# Reshaping a nanobody against a Chitinophaga HPt domain

The target is an HPt domain-containing protein from Chitinophaga.

Target sequence: MNHEPVFEFSEHFDGEFLRQLFDGNLEHVIALFEDLYQTIPELLRAIRDDMASADWINAATKVHQLKSTVKFILKSNHPEELRRMEHQLYHIIQPLPLSDTPTISREASNIIADFHRIHLEILAARQFVLAEINRMRIYLSHPQRRH

Starting nanobody, numbered sequentially along the chain: QVQLVESGGGLVQAGGSLRLSCAVSGRGLDFFPMGWFRQAPGKEREFVAGISYAGGYTYVADSAKGRFTISRDNAKNSVYLQMDSLKPEDTALYYCAASNFLLLLFAGLPDDLDYWGQGTQVTVSS

Predicted starting complex, target first:
């Protein structure tokens, strides 16, 4: 362990949790954050596409994954909203015939509208992940801080 | 309806190599982080390696660092563990696993993982 000041995560992240899990190894945190930064837009797009094709089972599974991803990275209300959305999707789930035309109900339309808002908010908040990556890289640029 | 099926195990001499594969079938795992665990007789299951969905982040346990490489091919819905410089201590039943929580996978907390394969045996003779 070095004696330099410990890197302090910004208020958008659970820094104590991240520090404990990776034993202070910021290179691992950077690599994880870079992967999640790239994954978030693809996951959001995949959920939108599942909802557009009325694939509610796949959408619910991916909403659960998004909830876990955001909960780990960002301190926000989104995990609670995504938890409710996951439950709403399970409420409307129907068996999916191979060639069926998507069925949209009033409940499904409300869920889709809620997701569109959350989608844009998470994309905006994703910039905190990029900023934190840069902060960690600047911190590690000092030779005595590398591990 | 989600299944993880391991393959590629077998008997190999110390210093040899094996490549394990994990085929994922069913819907709903397109964005899951994946990992490999192993269990030797009389021991608890332990984390070996994990990989993020996009494949940009991998983590290998200290006991395998520098010898094992995890990768994935999302077009084939498959995850691989390349095992080089094998030692008798690597003898174990190797399991593929998936989790909704990337950090739980890398923390090596197998009781909390969502999906498991049935395992493939790796035996390294001296």
């Amino acid at each position: 362990m070095n004696h330099e000041p410990v890197f302090e995560f910004s208020e958008h992240f659970d820094g104590e949790f991240l520090r404990q899990l990776f034993d202070g190894n910021l290179e691992h945190v950077i690599a994880l954050f870079e992967d999640l930064y790239q994954t978030i837009p693809e996951l959001l797009r995949a959920i939108r596409d599942d909802m557009a094709s009325a694939d509610w089972i796949n959408a619910a599974t991916k909403v659960h994954q998004l909830k876990s991803t955001v909960k780990f990275i960002l301190k926000s209300n989104h995990p609670e909203e995504l938890r409710r959305m996951e439950h709403q999707l399970y409420h409307i789930i129907q068996p999916l015939p191979l060639s069926d035309t998507p069925t949209i109900s009033r409940e499904a339309s409300n869920i889709i509208a809620d997701f569109h808002r959350i989608h844009l908010e998470i994309l905006a908040a994703r910039q905190f992940v990029l900023a934190e990556i840069n902060r960690m890289r600047i911190y590690l640029s000092h030779p005595q801080r590398r591990h | 309806q989600v299944q993880l099926v391991e393959s590629g195990g077998g008997l190999v001499q110390a210093g040899g190599s094996l490549r394990l594969s994990c085929a994922v079938s069913g819907r709903g795992l397109d964005f899951f982080p994946m990992g490999w665990f192993r269990q030797a007789p009389g021991k608890e299951r332990e984390f070996v390696a994990g990989i993020s969905y996009a494949g940009g982040y991998t983590y290998v346990a200290d006991s395998a660092k520098g010898r094992f490489t995890i990768s994935r091919d999302n077009a084939k819905n498959s995850v691989y563990l390349q095992m080089d410089s094998l030692k008798p201590e690597d003898t174990a039943l190797y399991y593929c696993a998936a989790s909704n929580f990337l950090l739980l996978l890398f923390a090596g907390l197998p009781d909390d993982l969502d999906y498991w394969g049935q395992g493939t045996q790796v035996t390294v003779s001296s």

The structures and binding effects described here are plausible, but they are computed predictions, not measurements.

## 1. What happens with Phe32 to Leu and Gly56 to Glu?

Together, these nanobody replacements are predicted to impair binding. Phe32 in CDR1 rests against the target's Thr61 and Gln65, while the Gly56 backbone in CDR2 hydrogen-bonds to target Asp35. The variant cannot be placed reliably. A glutamate might repel Asp35, but its effect is inseparable from the loss of the ring.

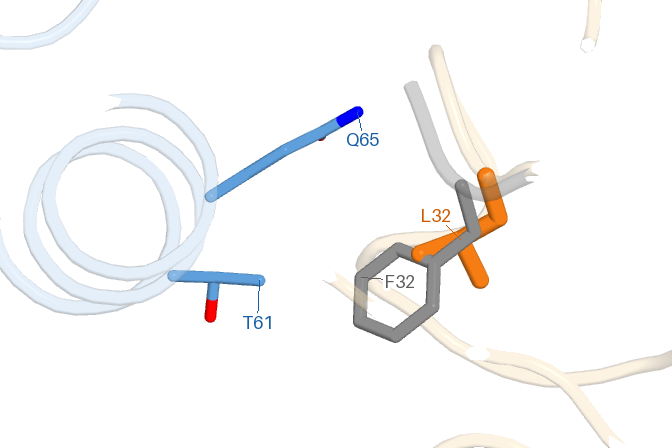
Phe32 to Leu beside target Thr61 and Gln65, with the old side chain gray, the new one orange and target residues blue. In every panel, a dashed line is a polar contact in that particular model; only those that persist from model to model count as bonds in the text.

## 2. How does Asn100 to Arg fare?

This variant is less likely to bind than the start, by the model. Asn100 in CDR3 lies against the target's His64 and hydrogen-bonds to it. Arginine may be too long for the spot, though there is no dependable structure to confirm that.

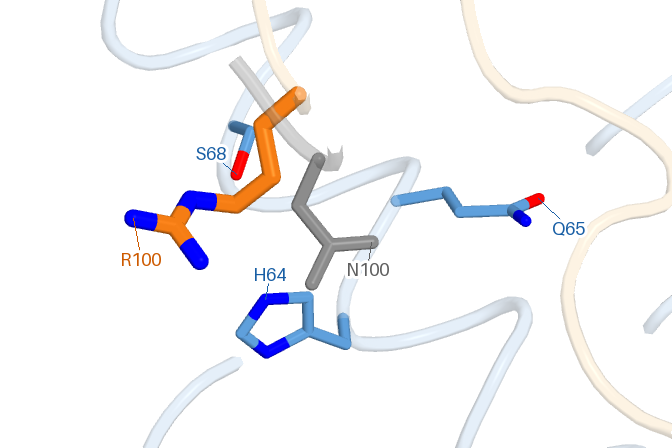
Asn100 to Arg near target His64, Gln65 and Ser68.

## 3. What does Phe31 to Asn do?

It is predicted to impair binding, so the starting design stands. Phe31 in CDR1 nestles among the target's Glu42, Leu43, Ala46 and Lys62. The variant's placement is uncertain, but a small polar amide probably cannot cover this nonpolar patch as the ring does.

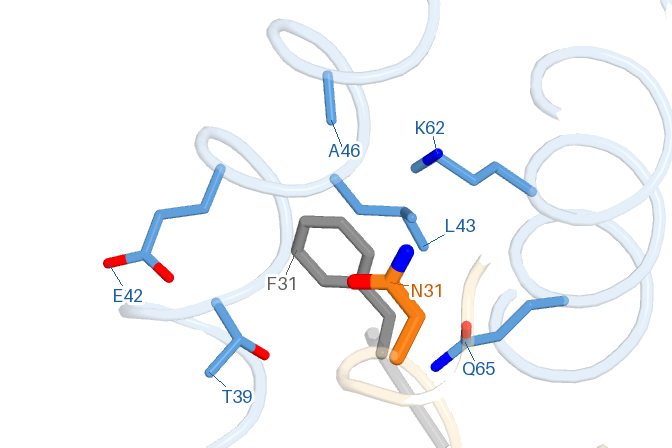
Phe31 to Asn among target Glu42, Leu43, Ala46 and Lys62.

## 4. What comes of Leu103 to Ile with Phe106 to Val?

The pair is predicted to improve binding, and both replacements carry forward. The contacts do not explain why. Leu103 in CDR3 touches the target's Phe17, Leu21, Phe22, Leu32 and Phe72, whereas Ile103 makes no consistent contact in this round. Neither does position 106, before or after.

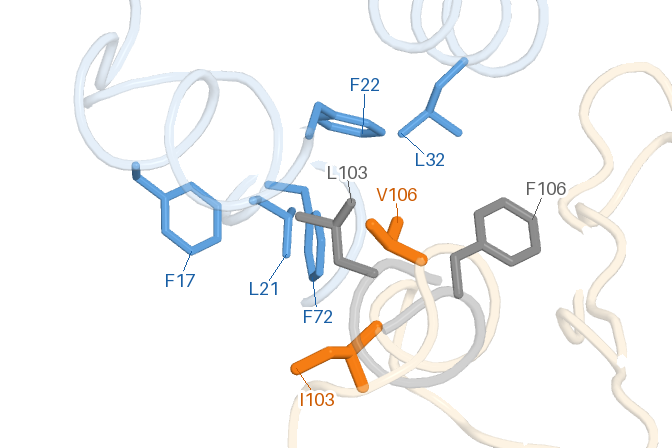
Leu103 to Ile and Phe106 to Val near target Phe17, Leu21, Phe22, Leu32 and Phe72.

## 5. How about Gly55 to Ala with Leu102 to Trp?

The model rates this variant less likely to bind than the best design so far. Ala55 gains a backbone hydrogen bond to target Asp35, and Trp102 reaches target Leu32. However, the nanobody's Gly56 loses its own bond to Asp35, and its Tyr57 stops resting on target His28. Those losses may outweigh the gains.

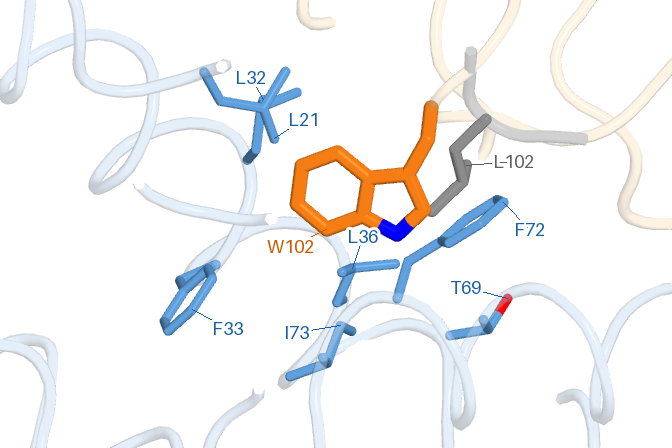
Leu102 to Trp among target residues including Leu32, Leu36 and Phe72.

## 6. What follows from Gly56 to Lys?

Binding is predicted to improve, and Lys56 stays. The backbone hydrogen bond to target Asp35 survives, while the new side chain lies along target Glu34 and Asp35. The nanobody's Ala54 also settles against Asp35. A positive charge plausibly suits this acidic stretch of helix, although no salt bridge appears.

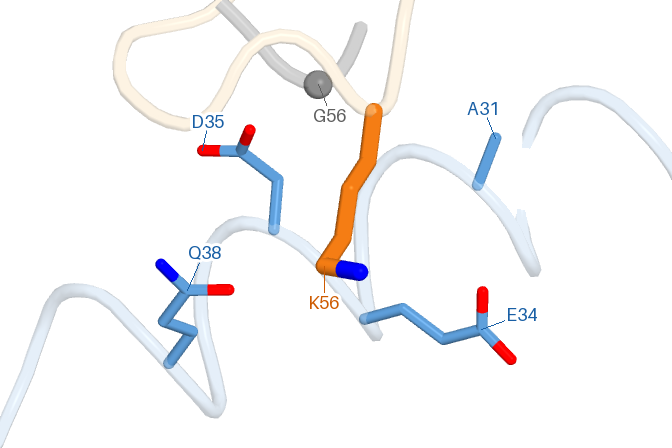
Gly56 to Lys beside target Ala31, Glu34, Asp35 and Gln38.

## 7. Where does Ser52 to Asn lead?

The design becomes far less likely to bind, by the model. Like serine, Asn52 touches and hydrogen-bonds to target Asp35. But the nanobody shifts, and its Ala54 and Gly55 lose their backbone bonds to that aspartate. The larger side chain seems to keep one bond at the expense of the surrounding network.

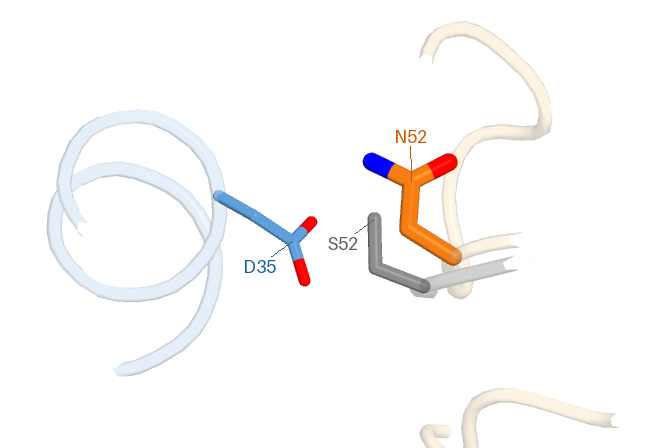
Ser52 to Asn next to target Asp35.

## 8. What do Asn100 to Asp and Leu104 to Tyr bring?

They are predicted to impair binding. Asn100 now only grazes the target, while Asp100 hydrogen-bonds to target His64. Leu104 brushes target Leu32, but Tyr104 finds no lasting partner. These modest changes do not clearly explain the setback or single out either replacement.

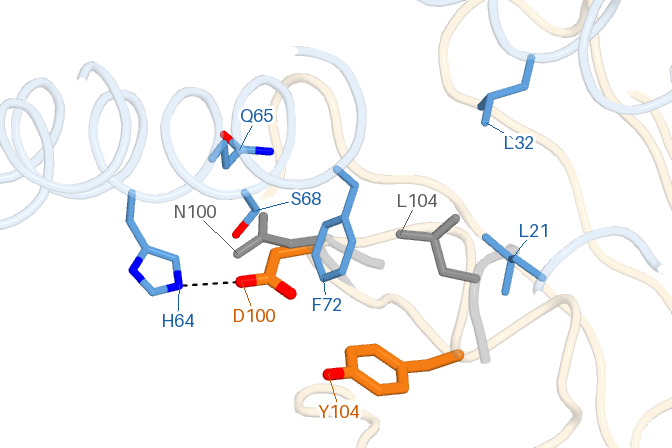
Asn100 to Asp and Leu104 to Tyr near target Leu32, His64, Gln65 and Ser68.

## 9. How do Gly28 to His and Leu104 to Val play out?

This combination is predicted to impair binding severely, and it yields no trustworthy complex. Gly28 only skims target Thr61, as Leu104 does target Leu32, so lost contacts explain little. Glycine may allow a CDR1 shape that histidine disfavors, but this round cannot isolate that.

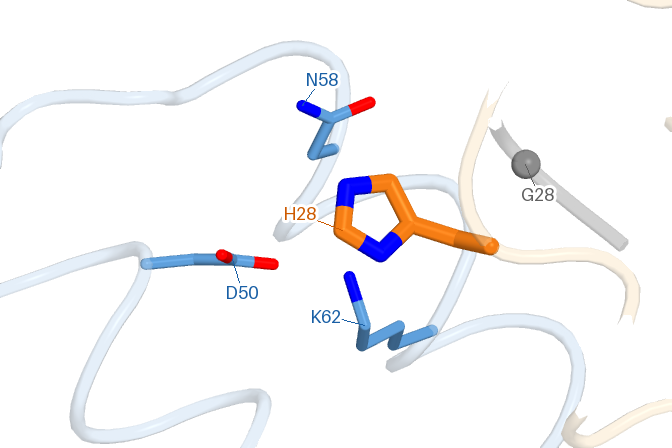
Gly28 to His near target Asp50, Asn58 and Lys62.

## 10. What about Tyr53 to Ser with Lys56 to Gln?

By the model, the result is much less likely to bind. Tyr53 leans on target Thr39 and Lys56 on target Glu34 and Asp35, while their successors hardly reach the surface. The nanobody moves, and its backbone bonds from positions 55 and 56 to Asp35 disappear. Losing the ring, the charge or both probably loosens CDR2.

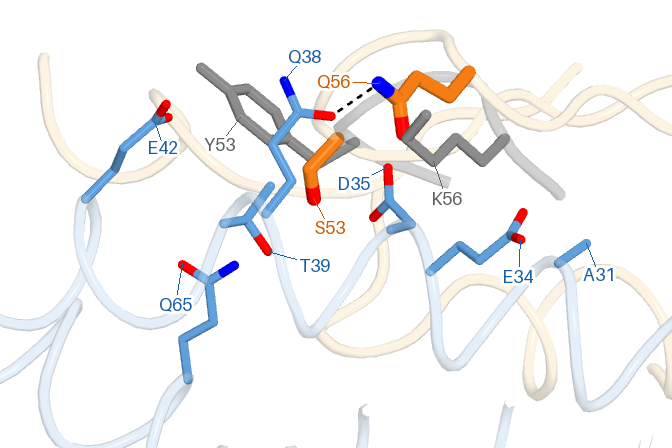
Tyr53 to Ser and Lys56 to Gln beside target Glu34, Asp35, Gln38 and Thr39.

## 11. What is the effect of Phe101 to Asp?

The replacement is predicted to improve binding and joins the best design so far. Phe101 makes only glancing contact with target Ser68 and Phe72, whereas Asp101 hydrogen-bonds to Ser68. Next door, the nanobody's Leu102 gains a backbone bond to Ser68 and meets target Leu36, though its Tyr53 leaves target Thr39. Trading an underused ring for a small hydrogen-bond acceptor may help CDR3 settle.

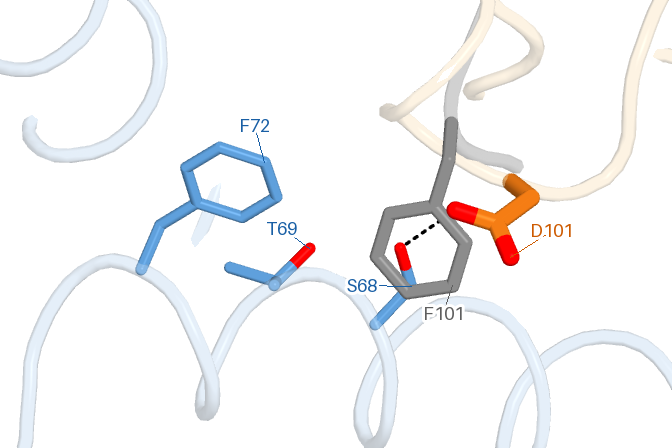
Phe101 to Asp near target Ser68, Thr69 and Phe72.

## 12. How does Ser99 to Met turn out?

The nanobody is more likely to bind, by the model, so Met99 is kept. Ser99 has no regular target contact, and methionine merely brushes target Gln65, which suggests an indirect benefit. The nanobody's Asn100 gains a backbone bond to Gln65 while giving up packing against target His64. Its Tyr53 returns to target Thr39, and its Leu102 reaches target Leu32.

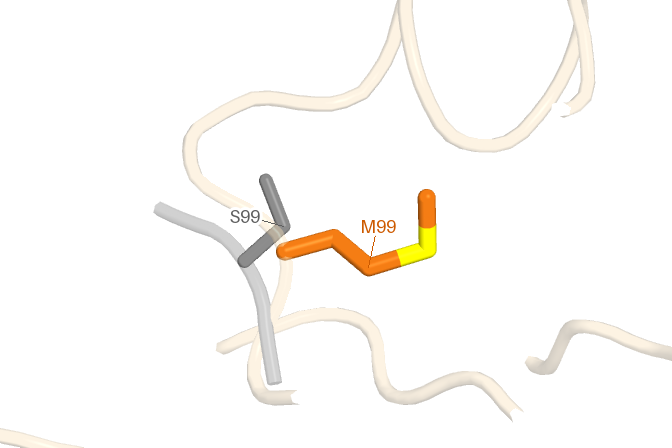
Ser99 to Met, with no target residue close enough to be drawn.

## 13. What results from Thr58 to His and Asp101 to Ser?

The two are predicted to impair binding sharply. His58 loses threonine's faint contact with target His28. Ser101 sits against target Ser68, which Asp101 by now only grazes. Elsewhere, the nanobody's Phe31 and Tyr53 come away from target Thr39, although other contacts form. This mixed picture offers no clear cause for so large a drop.

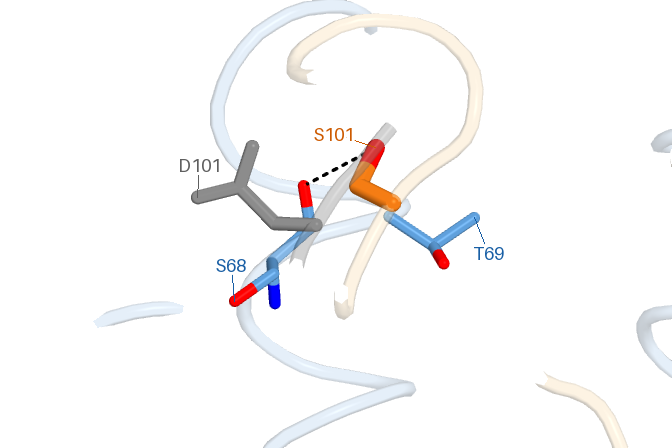
Asp101 to Ser beside target Ser68 and Thr69.

## 14. Where do Phe31 to Gly and Tyr53 to Thr take the design?

They leave it far less likely to bind, according to the model. Both original rings touch target Thr39, and Phe31 also covers target Glu42, Leu43, Ala46 and Lys62. No reliable arrangement emerges for the variant, plausibly because so much packing surface is removed at once.

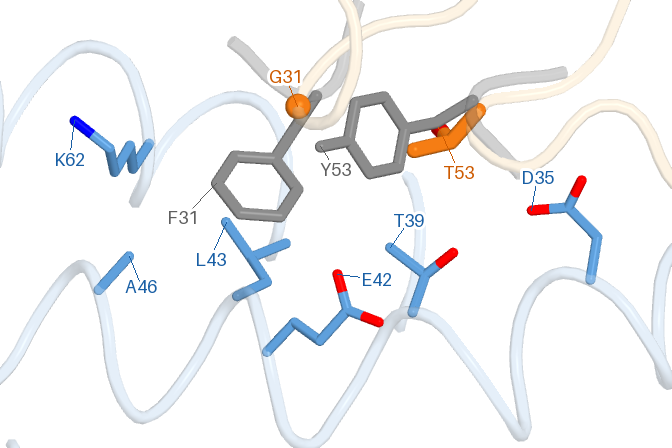
Phe31 to Gly and Tyr53 to Thr, laid onto the earlier design's pose, near target Thr39, Glu42, Leu43 and Lys62.

## 15. What changes with Arg27 to Leu and Lys56 to Ser?

Binding is predicted to be greatly impaired. Leucine cannot keep Arg27's salt bridge with target Asp55. Ser56 hydrogen-bonds to target Asp35 but lacks lysine's packing against that residue and Glu34. Each replacement removes a positive charge near acidic target residues, so either could contribute.

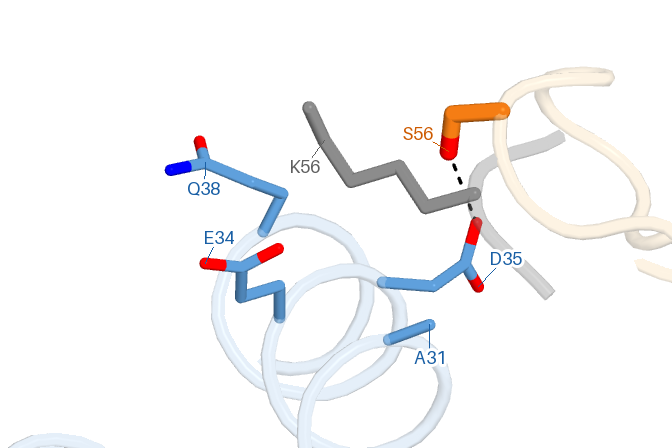
Lys56 to Ser beside target Ala31, Glu34, Asp35 and Gln38.

## 16. How do Phe31 to Tyr and Ala54 to Asn fare?

The model finds this variant much less likely to bind and cannot position it with confidence. Tyrosine adds a hydroxyl that may fit poorly by target Leu43 and Ala46. Asparagine could instead crowd target Asp35, which Ala54 touches and bonds to through its backbone. Neither replacement is tested alone.

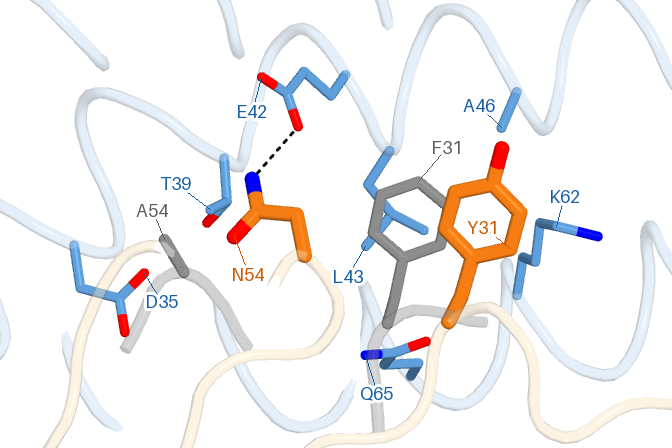
Phe31 to Tyr and Ala54 to Asn near target Asp35, Thr39, Leu43 and Ala46.

## 17. What comes of Leu102 to Phe?

This replacement is predicted to impair binding heavily. Leu102 fits against target Leu32, Leu36 and Phe72, with a backbone bond to target Ser68. Phenylalanine keeps only the two leucine contacts, and the nanobody's Asn100 loses its backbone bonds to target His64 and Gln65. The ring probably displaces the loop, consistent with the setback involving tryptophan in round 5.

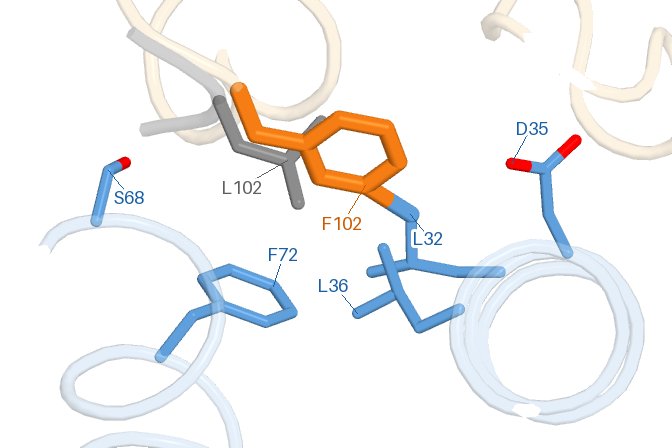
Leu102 to Phe among target Leu32, Leu36, Ser68 and Phe72.

## What does this target want from a binder?

The best design overall comes from round 12 and combines Gly56 to Lys, Ser99 to Met, Phe101 to Asp, Leu103 to Ile and Phe106 to Val. By the model, it is far more likely to bind than the start, and its interface is predicted with confidence.

Final sequence: QVQLVESGGGLVQAGGSLRLSCAVSGRGLDFFPMGWFRQAPGKEREFVAGISYAGKYTYVADSAKGRFTISRDNAKNSVYLQMDSLKPEDTALYYCAAMNDLILLVAGLPDDLDYWGQGTQVTVSS

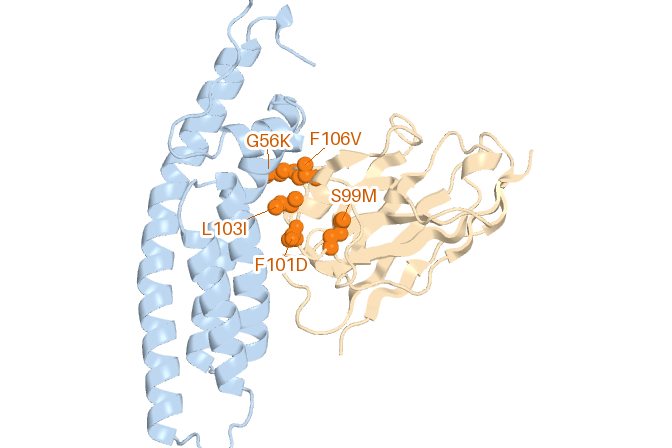
The final complex, with the target pale blue, the nanobody pale orange and side chains that differ from the start as orange spheres.

In CDR1, the predictions favor keeping Phe31 on the target patch around Leu43 and Ala46, Phe32 against target Thr61 and Gln65, and Arg27 paired with target Asp55.

In CDR2, they favor small residues around target Asp35, which takes hydrogen bonds from Ser52 and the backbones of Ala54, Gly55 and Lys56. Lysine also offers a positive charge to this acidic surface. On either side, Tyr53 covers target Thr39, and Tyr57 covers target Phe22, His28, Ala31 and Leu32.

In CDR3, they favor Met99, polar Asn100 and Asp101, and then aliphatic side chains. Leu102 meets target Leu32, Leu36 and Phe72. In the final complex, Ile103 and Val106 together cover target Phe17, Leu21, Phe22 and Phe72.

The clearest things to avoid, judging by predictions for single replacements, are asparagine at nanobody positions 31 or 52, arginine at 100 and phenylalanine at 102. Paired replacements also caution, less specifically, against shrinking Tyr53 or removing the positive charges at 27 and 56.